Designing a minibinder against a Xanthobacteraceae beta-galactosidase

A protein surface built from beta strands and aromatic side chains poses a double problem: a binder must shield the greasy rings from water while leaving nearby backbone groups and charges with suitable partners. This site, on beta-galactosidase from a Xanthobacteraceae bacterium, has several phenylalanines on its strands, with prolines and polar residues in the adjoining loops.

The target sequence, possibly a single domain of the enzyme: MSKVAAWNGAMTFGTGGNFRNWARTGWSRPEADITWMEGPQATLEFSMPMPETDPVLALKVLPVKTNVVQQMFVYVNGRFVGFLLGKNDLEEYFVPVNREYFSSDGSRNALTFVCPYAVKPSDVGAGPDQRTLSFAFVTLSLRESSR

The starting minibinder, 77 residues long, meets the site with two helices: DDDDKKAILKQMIKTLAKLKKRIKEYLEAYDEFEEAERKGGSDGEEKDKLKKKLFKAAKKLEKAHEAYMKLYNKWQQ

Co-folded model of the target and the binder:
Amino acid sequence: MSKVAAWNGAMTFGTGGNFRNWARTGWSRPEADITWMEGPQATLEFSMPMPETDPVLALKVLPVKTNVVQQMFVYVNGRFVGFLLGKNDLEEYFVPVNREYFSSDGSRNALTFVCPYAVKPSDVGAGPDQRTLSFAFVTLSLRESSR
Amino acid sequence: DDDDKKAILKQMIKTLAKLKKRIKEYLEAYDEFEEAERKGGSDGEEKDKLKKKLFKAAKKLEKAHEAYMKLYNKWQQ
């Protein structure tokens, strides 16, 4: 069984970033500042102490530039926590998470992103890219606000 | 058979309408939470209330999505 790397609540998705420590399935090769989801689903796995408060998952993501409006369903350990509707440009989205959805012993957590309208740009006249794309990720953080 | 598939399709249309309603309600709650989160100095009690409102909307959205997907999976068979 592979050991799950610890996560301090910040990831960057470019070639110089650190997300590969936690990436599992559904990720394309990194580019300078971003990594695309490839296919309708992608997963990150990490260990982390259970949050003391209900944290906020902050995602800085760019939807693929097509006529298809992208949607993302977000899951923590298989439990649905939030939904986002892609805008026209790079945006930061916030998903508060009930802290009880995280593993109580902190040994393993999974974040799963499901994008049912992922599309090949080549299929919809949006360029030659033949990957099935939805969102590119720039950063991901988990924040506990001070009271 | 064809009659069974027509009944499933009719129910899928109804559950899709409900799913769209729950998405709209979730996004309305999200807009309130997002505004508070971006301000950075929002009252902690207010932010907790907005989180709980959004948690409730998320549970309703989850249920509607599961209901739709159950029918969709039957339709595919």
């Amino acid at each position: 069984m592979s050991k799950v790397a610890a996560w301090n609540g910040a990831m960057t998705f470019g070639t110089g970033g650190n997300f590969r420590n936690w990436a599992r399935t559904g990720w394309s090769r990194p580019e300078a500042d971003i990594t695309w989801m490839e296919g309708p689903q992608a997963t990150l796995e990490f260990s982390m102490p259970m949050p003391e408060t209900d944290p906020v998952l902050a995602l800085k993501v760019l939807p693929v530039k097509t006529n298809v409006v992208q949607q993302m369903f977000v899951y923590v350990n298989g439990r649905f926590v939030g939904f986002l509707l892609g805008k026209n440009d790079l945006e930061e989205y916030f998903v508060p998470v009930n802290r009880e959805y995280f593993s109580s012993d902190g040994s393993r957590n999974a974040l799963t992103f499901v994008c049912p309208y992922a599309v090949k740009p080549s299929d919809v006249g949006a360029g030659p890219d033949q990957r099935t794309l939805s969102f590119a990720f720039v950063t991901l953080s988990l924040r506990e606000s001070s009271r | 058979d064809d009659d069974d598939k027509k009944a499933i399709l009719k129910q899928m249309i109804k559950t899709l309408a409900k799913l769209k309603k729950r998405i709209k309600e979730y996004l309305e709650a999200y807009d309130e939470f997002e505004e508070a989160e971006r301000k950075g100095g929002s009252d902690g009690e207010e932010k907790d209330k907005l989180k709980k409102k959004l948690f409730k909307a998320a549970k309703k959205l989850e249920k509607a999505h599961e209901a739709y997907m159950k029918l969709y999976n039957k339709w595919q068979q």

No experiment stands behind the structures or binding outcomes described here; all are computed predictions. Each candidate carries mutations chosen by a script and is compared with the parent, the best design so far. Target residues are labelled as such, and all others belong to the binder.

Candidate 1 has tryptophan in place of Tyr26, tyrosine in place of Phe33 and asparagine in place of Lys51. In the parent, Tyr26 and Lys51 hydrogen-bond to the target backbone at Phe83 and Asp54 respectively, while Phe33 covers target Val56, Phe94 and Pro96. The candidate ranks far worse. It cannot be placed reliably on the target, so no contacts are available to explain the loss.

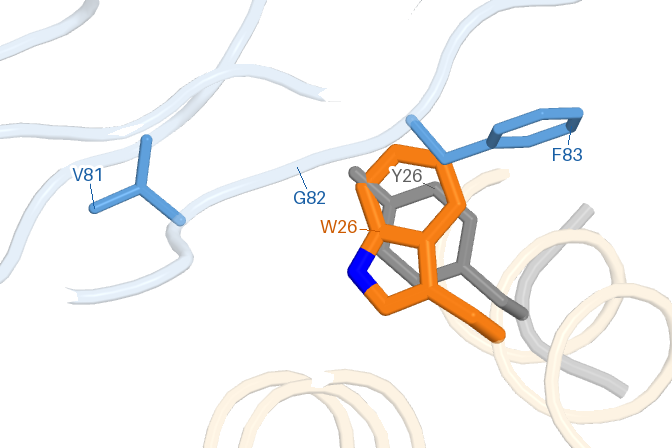
Tryptophan in place of Tyr26 near target Val81, Gly82 and Phe83, with the old side chain gray, the new one orange and target residues blue. Only one of the repeated predictions is pictured each time, with dashes for its possible hydrogen bonds; the description keeps to bonds found in a majority of the models.

Candidate 2 puts glutamine in place of Ile23, a first-helix residue resting on target Phe83. Predicted binding is reduced. The glutamine only grazes target Phe73 and Phe83, suggesting that in this parent a polar amide gives up hydrophobic contact without compensation.

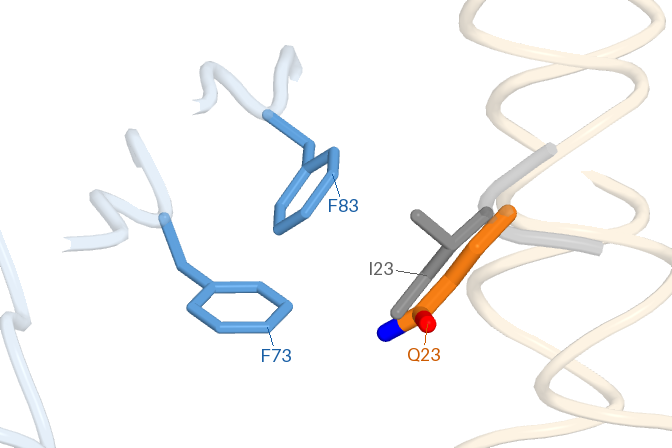
Glutamine in place of Ile23, beside target Phe73 and Phe83.

Candidate 3 carries tryptophan in place of Phe55, on the second helix against target Asp54, Pro96, Val97 and Asn98. It ranks better and becomes the parent. Tryptophan keeps those neighbours and adds a hydrogen bond to the backbone of target Pro96, a likely benefit of the ring NH that phenylalanine lacks. Elsewhere, Lys51 trades its backbone hydrogen bond for a salt bridge with target Asp54, and Phe33 loses touch with target Val56 and Phe94.

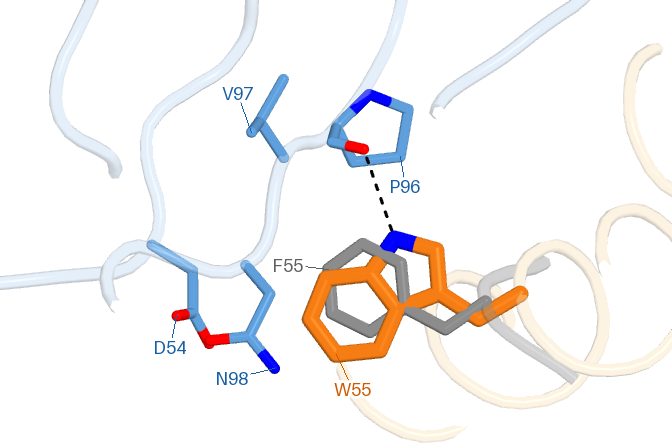
Tryptophan in place of Phe55, with target Asp54, Pro96, Val97 and Asn98.

Candidate 4 combines tryptophan in place of Tyr26, glutamate in place of Tyr30 and glutamine in place of Glu37. The tyrosines hydrogen-bond to the target backbone at Phe83 and Phe94, and Glu37 lies against target Val56 and Phe94. Predicted binding is sharply reduced, and no dependable complex emerges. Losing the tyrosines' combination of ring and hydroxyl is a plausible cause, though none of these mutations is tested alone.

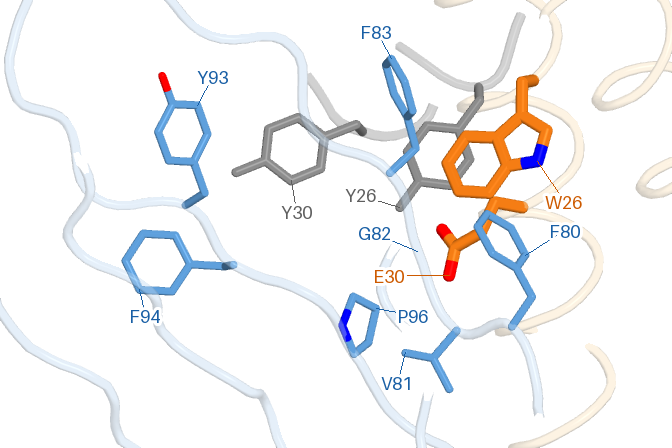
Tryptophan in place of Tyr26 and glutamate in place of Tyr30, near target residues including Gly82, Phe83 and Phe94.

Candidate 5 has leucine in place of Ala58, whose methyl group meets target Phe80. It ranks far worse. Leucine reaches target Phe80, Val81 and Gly82, but Tyr26 loses its own contact with that glycine. The larger side chain probably crowds a closely fitted spot: touching more residues need not mean fitting better.

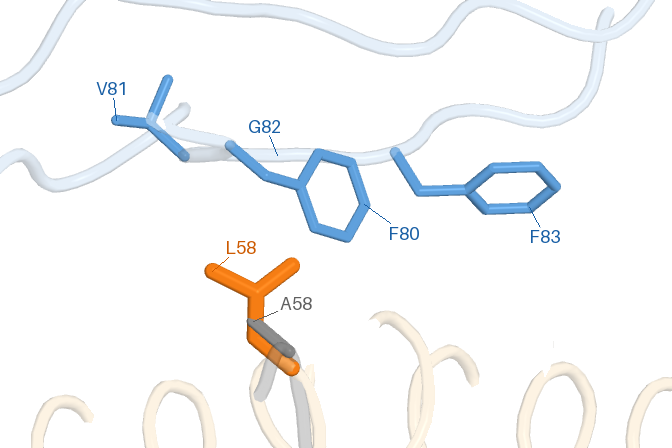
Leucine in place of Ala58, beside target Phe80, Val81, Gly82 and Phe83.

Candidate 6 brings histidine in place of Ile23, valine in place of Tyr26 and leucine in place of Tyr30. Between them, the original residues cover target Gly82, Phe83 and Phe94. The ranking is much worse, and the binder's position becomes uncertain. Neither valine nor leucine can replace a tyrosine's side-chain hydrogen bond, which may account for part of the decline.

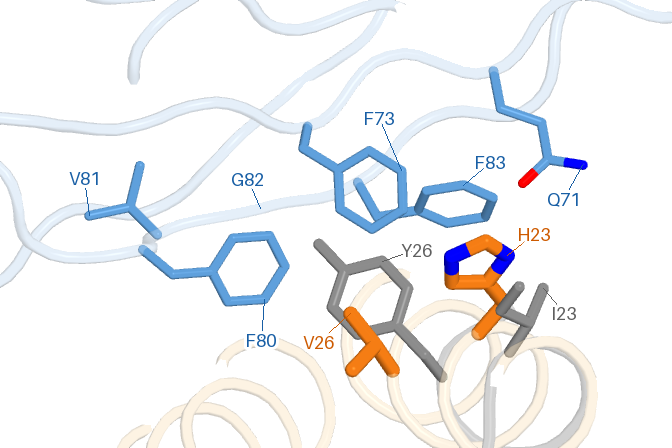
Histidine in place of Ile23 and valine in place of Tyr26, near target residues including Gln71, Phe73 and Phe83.

Candidate 7 has tryptophan in place of Tyr30, leucine in place of Phe33 and valine in place of Lys51. Tyr30 engages target Phe94, the other two touch target Pro96, and Lys51 also pairs with target Asp54. Predicted binding is greatly reduced. With no trustworthy model of the complex, the missing hydroxyl and positive charge are only suspects.

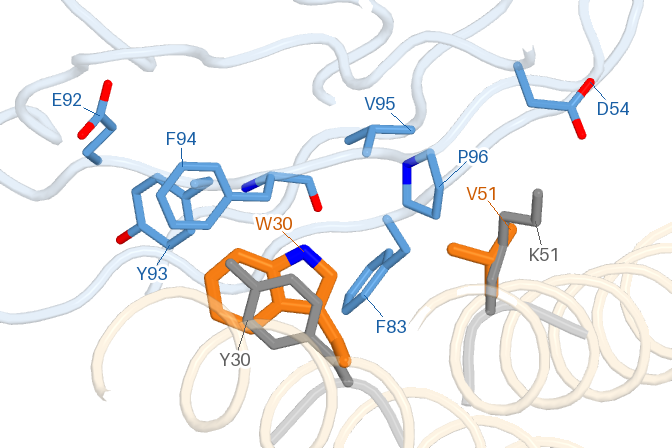
Tryptophan in place of Tyr30 and valine in place of Lys51, overlaid on the parent's pose near target Asp54, Phe94 and Pro96.

Candidate 8 introduces tryptophan in place of Phe33, phenylalanine in place of Glu37 and phenylalanine in place of His65. In the parent, Phe33 touches target Pro96, Glu37 meets target Val56 and Phe94, and His65 meets target Phe73. Predicted binding is improved, and all three mutations pass into the new parent. Trp33 spans target Val56, Phe94 and Pro96, while Phe37 keeps the glutamate's partners. Phe65 adds target Val114 and Pro116, and Leu61 now reaches target Phe73. Fuller coverage of hydrophobic surface probably helps, but the credit belongs to the set.

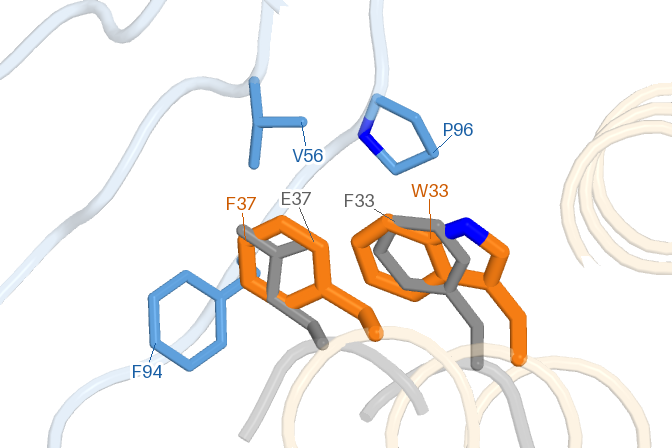
Tryptophan in place of Phe33 and phenylalanine in place of Glu37, with target Val56, Phe94 and Pro96.

Candidate 9 puts alanine in place of Lys6, a first-helix residue with no lasting target contact. Predicted binding is essentially unchanged, and the parent stays. Alanine also sits away from the interface, which likely explains the indifference.

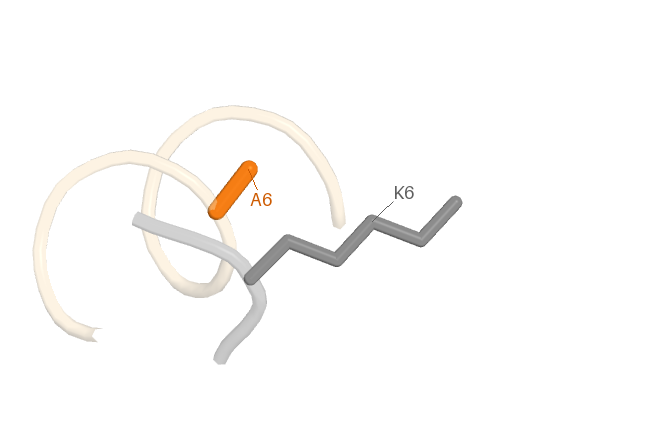
Alanine in place of Lys6, with no target residue near enough to draw.

Candidate 10 carries tryptophan in place of Leu54, which leans on target Pro96. It ranks far worse. The new ring still meets that proline, but Lys51 no longer does. Neighbouring Trp55 picks up target Val81 and Tyr101 while losing its backbone hydrogen bond and its contact with target Asp54. The added bulk seems to displace well-seated neighbours.

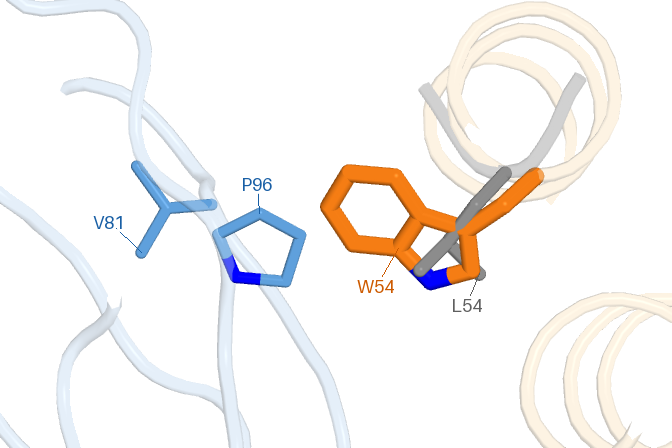
Tryptophan in place of Leu54, beside target Val81 and Pro96.

Candidate 11 has asparagine in place of Lys51, phenylalanine in place of Leu54 and methionine in place of Glu62. Lys51 and Leu54 touch target Pro96, the lysine also pairs with target Asp54, and Glu62 lies on target Phe80. Predicted binding is heavily reduced, with no reliable placement on the target. Removing the salt bridge and crowding position 54 could both contribute.

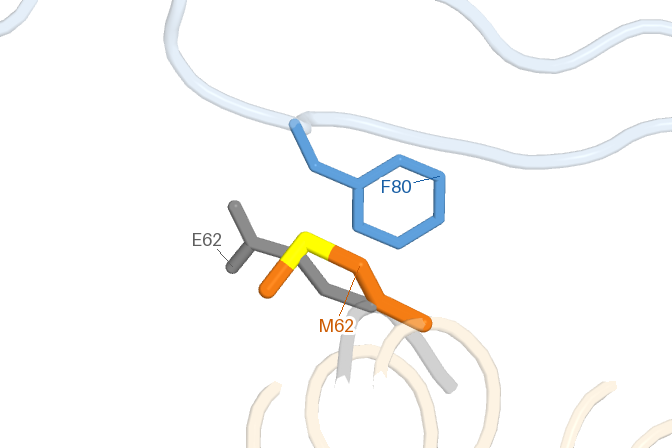
Methionine in place of Glu62, next to target Phe80.

Candidate 12 tries tyrosine in place of Trp33, valine in place of Leu61 and lysine in place of Glu62. Trp33 covers target Val56, Phe94 and Pro96; Leu61 sits among target Phe73, Phe80 and Phe83; and Glu62 shares target Phe80. This combination ranks much worse. Tyr33 retains only the proline and Val61 only target Phe83, while Lys62 keeps the glutamate's contact. Tyr26 also loses target Gly82, and Leu27 loses target Phe83. The smaller side chains at 33 and 61 probably leave the interface underfilled.

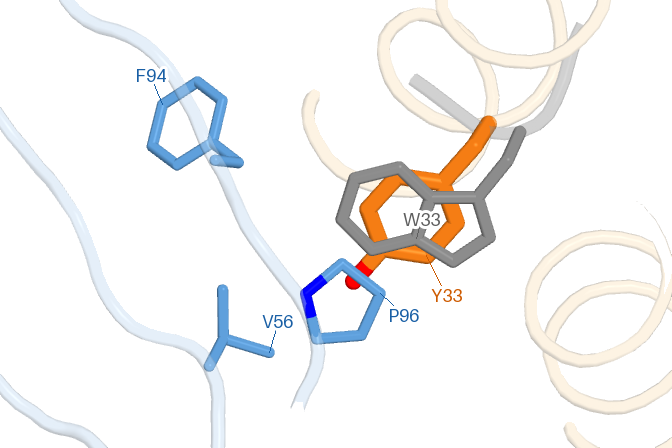
Tyrosine in place of Trp33, with target Val56, Phe94 and Pro96.

Candidate 13 puts glutamine in place of Asn73, on the binder's second helix and without a persistent target partner. It ranks about level with the parent and is not kept. Glutamine finds no partner either, consistent with a mild change outside the interface.

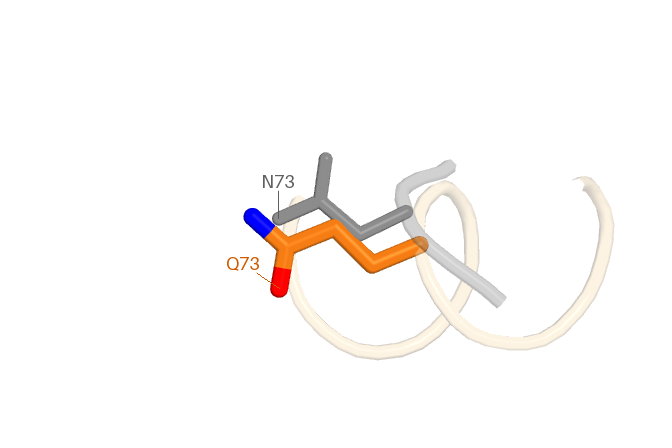
Glutamine in place of Asn73, with no target residue within drawing range.

Candidate 14 combines leucine in place of Arg38, methionine in place of Leu54 and tyrosine in place of Leu61. Arg38 touches target Phe94 and hydrogen-bonds to the backbone of target Glu92, Leu54 meets target Pro96, and Leu61 contacts target Phe73, Phe80 and Phe83. Predicted binding is strongly reduced. Met54 keeps the proline, but Leu38 lacks the hydrogen bond, Tyr61 misses target Phe83, and Phe65 and Leu27 lose target Phe73 and Leu85 respectively. Glu62 exchanges its packing for a salt bridge to target Arg79 and a hydrogen bond to the backbone of target Phe80. These polar gains apparently cannot offset the disruption.

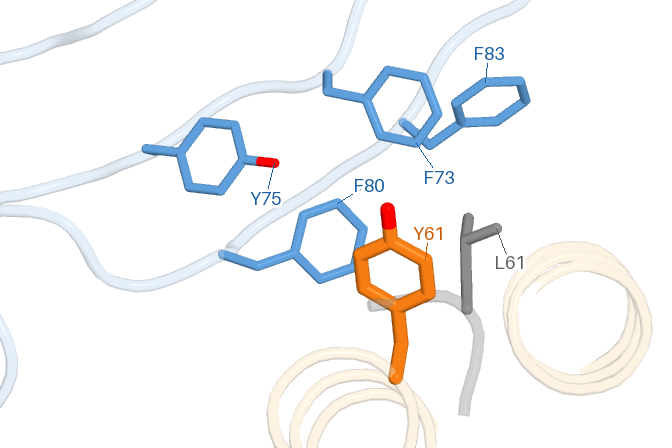
Tyrosine in place of Leu61, among target Phe73, Tyr75, Phe80 and Phe83.

Candidate 15 again has glutamine in place of Ile23, which still rests on target Phe83. This time predicted binding is about the same, and isoleucine stays. The glutamine now lies against that ring and hydrogen-bonds to target Gln71. Finding a polar partner may repay the cost seen in candidate 2, a reminder that a mutation's effect can depend on its parent.

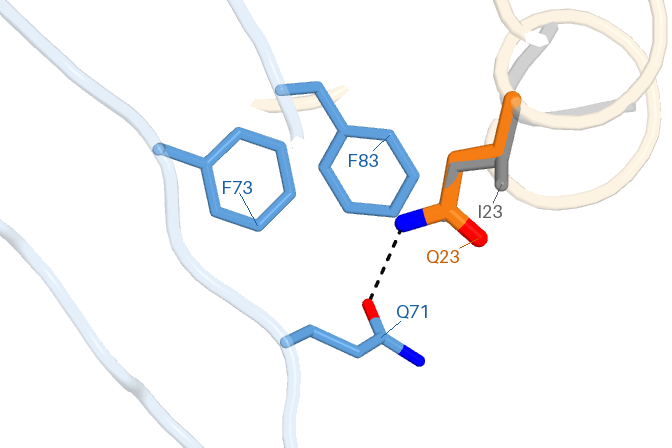
Glutamine in place of Ile23, with target Gln71, Phe73 and Phe83.

Candidate 16 has glutamine in place of Ile23, tyrosine in place of Phe37 and asparagine in place of Glu62. Ile23 touches target Phe83, Phe37 covers target Val56 and Phe94, and Glu62 meets target Phe80. The ranking hardly moves, so the parent is retained. All those contacts survive, and Gln23 again bonds to target Gln71, suggesting that the replacements do comparable work.

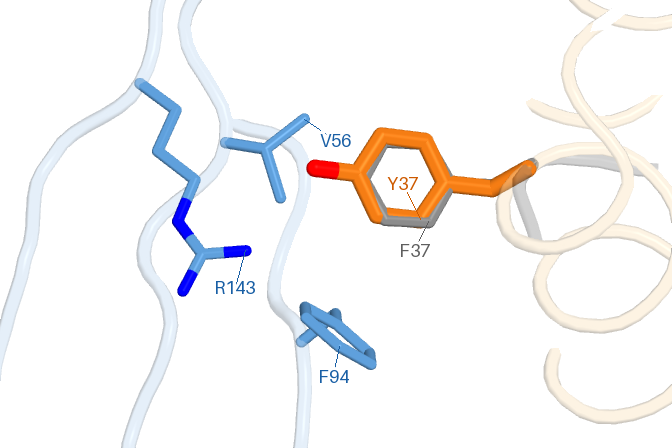
Tyrosine in place of Phe37, near target Val56, Phe94 and Arg143.

The best design overall is candidate 8, which adds Trp33, Phe37 and Phe65 to the Trp55 inherited from candidate 3. It ranks far better than the starting design, and its interface is predicted with confidence.

Its sequence: DDDDKKAILKQMIKTLAKLKKRIKEYLEAYDEWEEAFRKGGSDGEEKDKLKKKLWKAAKKLEKAFEAYMKLYNKWQQ

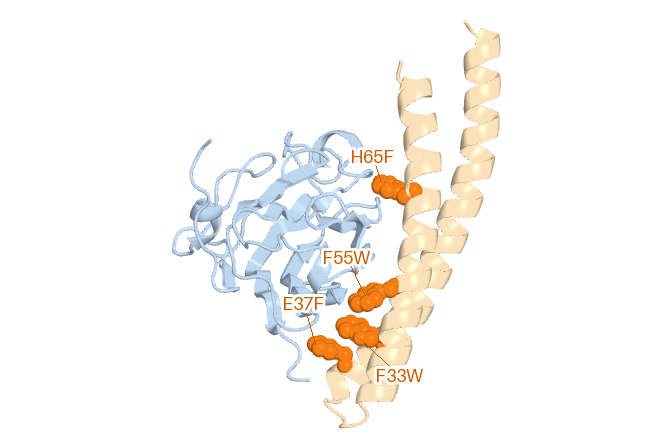
The whole final complex, with the target pale blue, the binder pale orange and side chains that differ from the start as orange spheres.

The predictions favor large aromatic side chains toward the ends of this interface: tryptophan at binder position 33 and phenylalanine or tyrosine at 37 over target Val56 and Phe94, and phenylalanine at 65 beside target Phe73, Val114 and Pro116. That evidence comes from combined mutations. The clearest individual gain is tryptophan at 55, which both covers target Pro96 and hydrogen-bonds to its backbone.

Between those ends, the predictions favor modest aliphatic residues: leucine at 54, alanine at 58 and, less certainly, leucine at 61 among the target's phenylalanines. Position 23 suits isoleucine, or glutamine when it can reach target Gln71. The models also support keeping Tyr26, Tyr30 and Arg38 for their hydrogen bonds to the target backbone, and Lys51 for its salt bridge, although none is mutated alone. They argue against adding bulk at 54 or 58, shrinking 33 and 61 together, and stripping away the polar contacts that accompany the hydrophobic fit.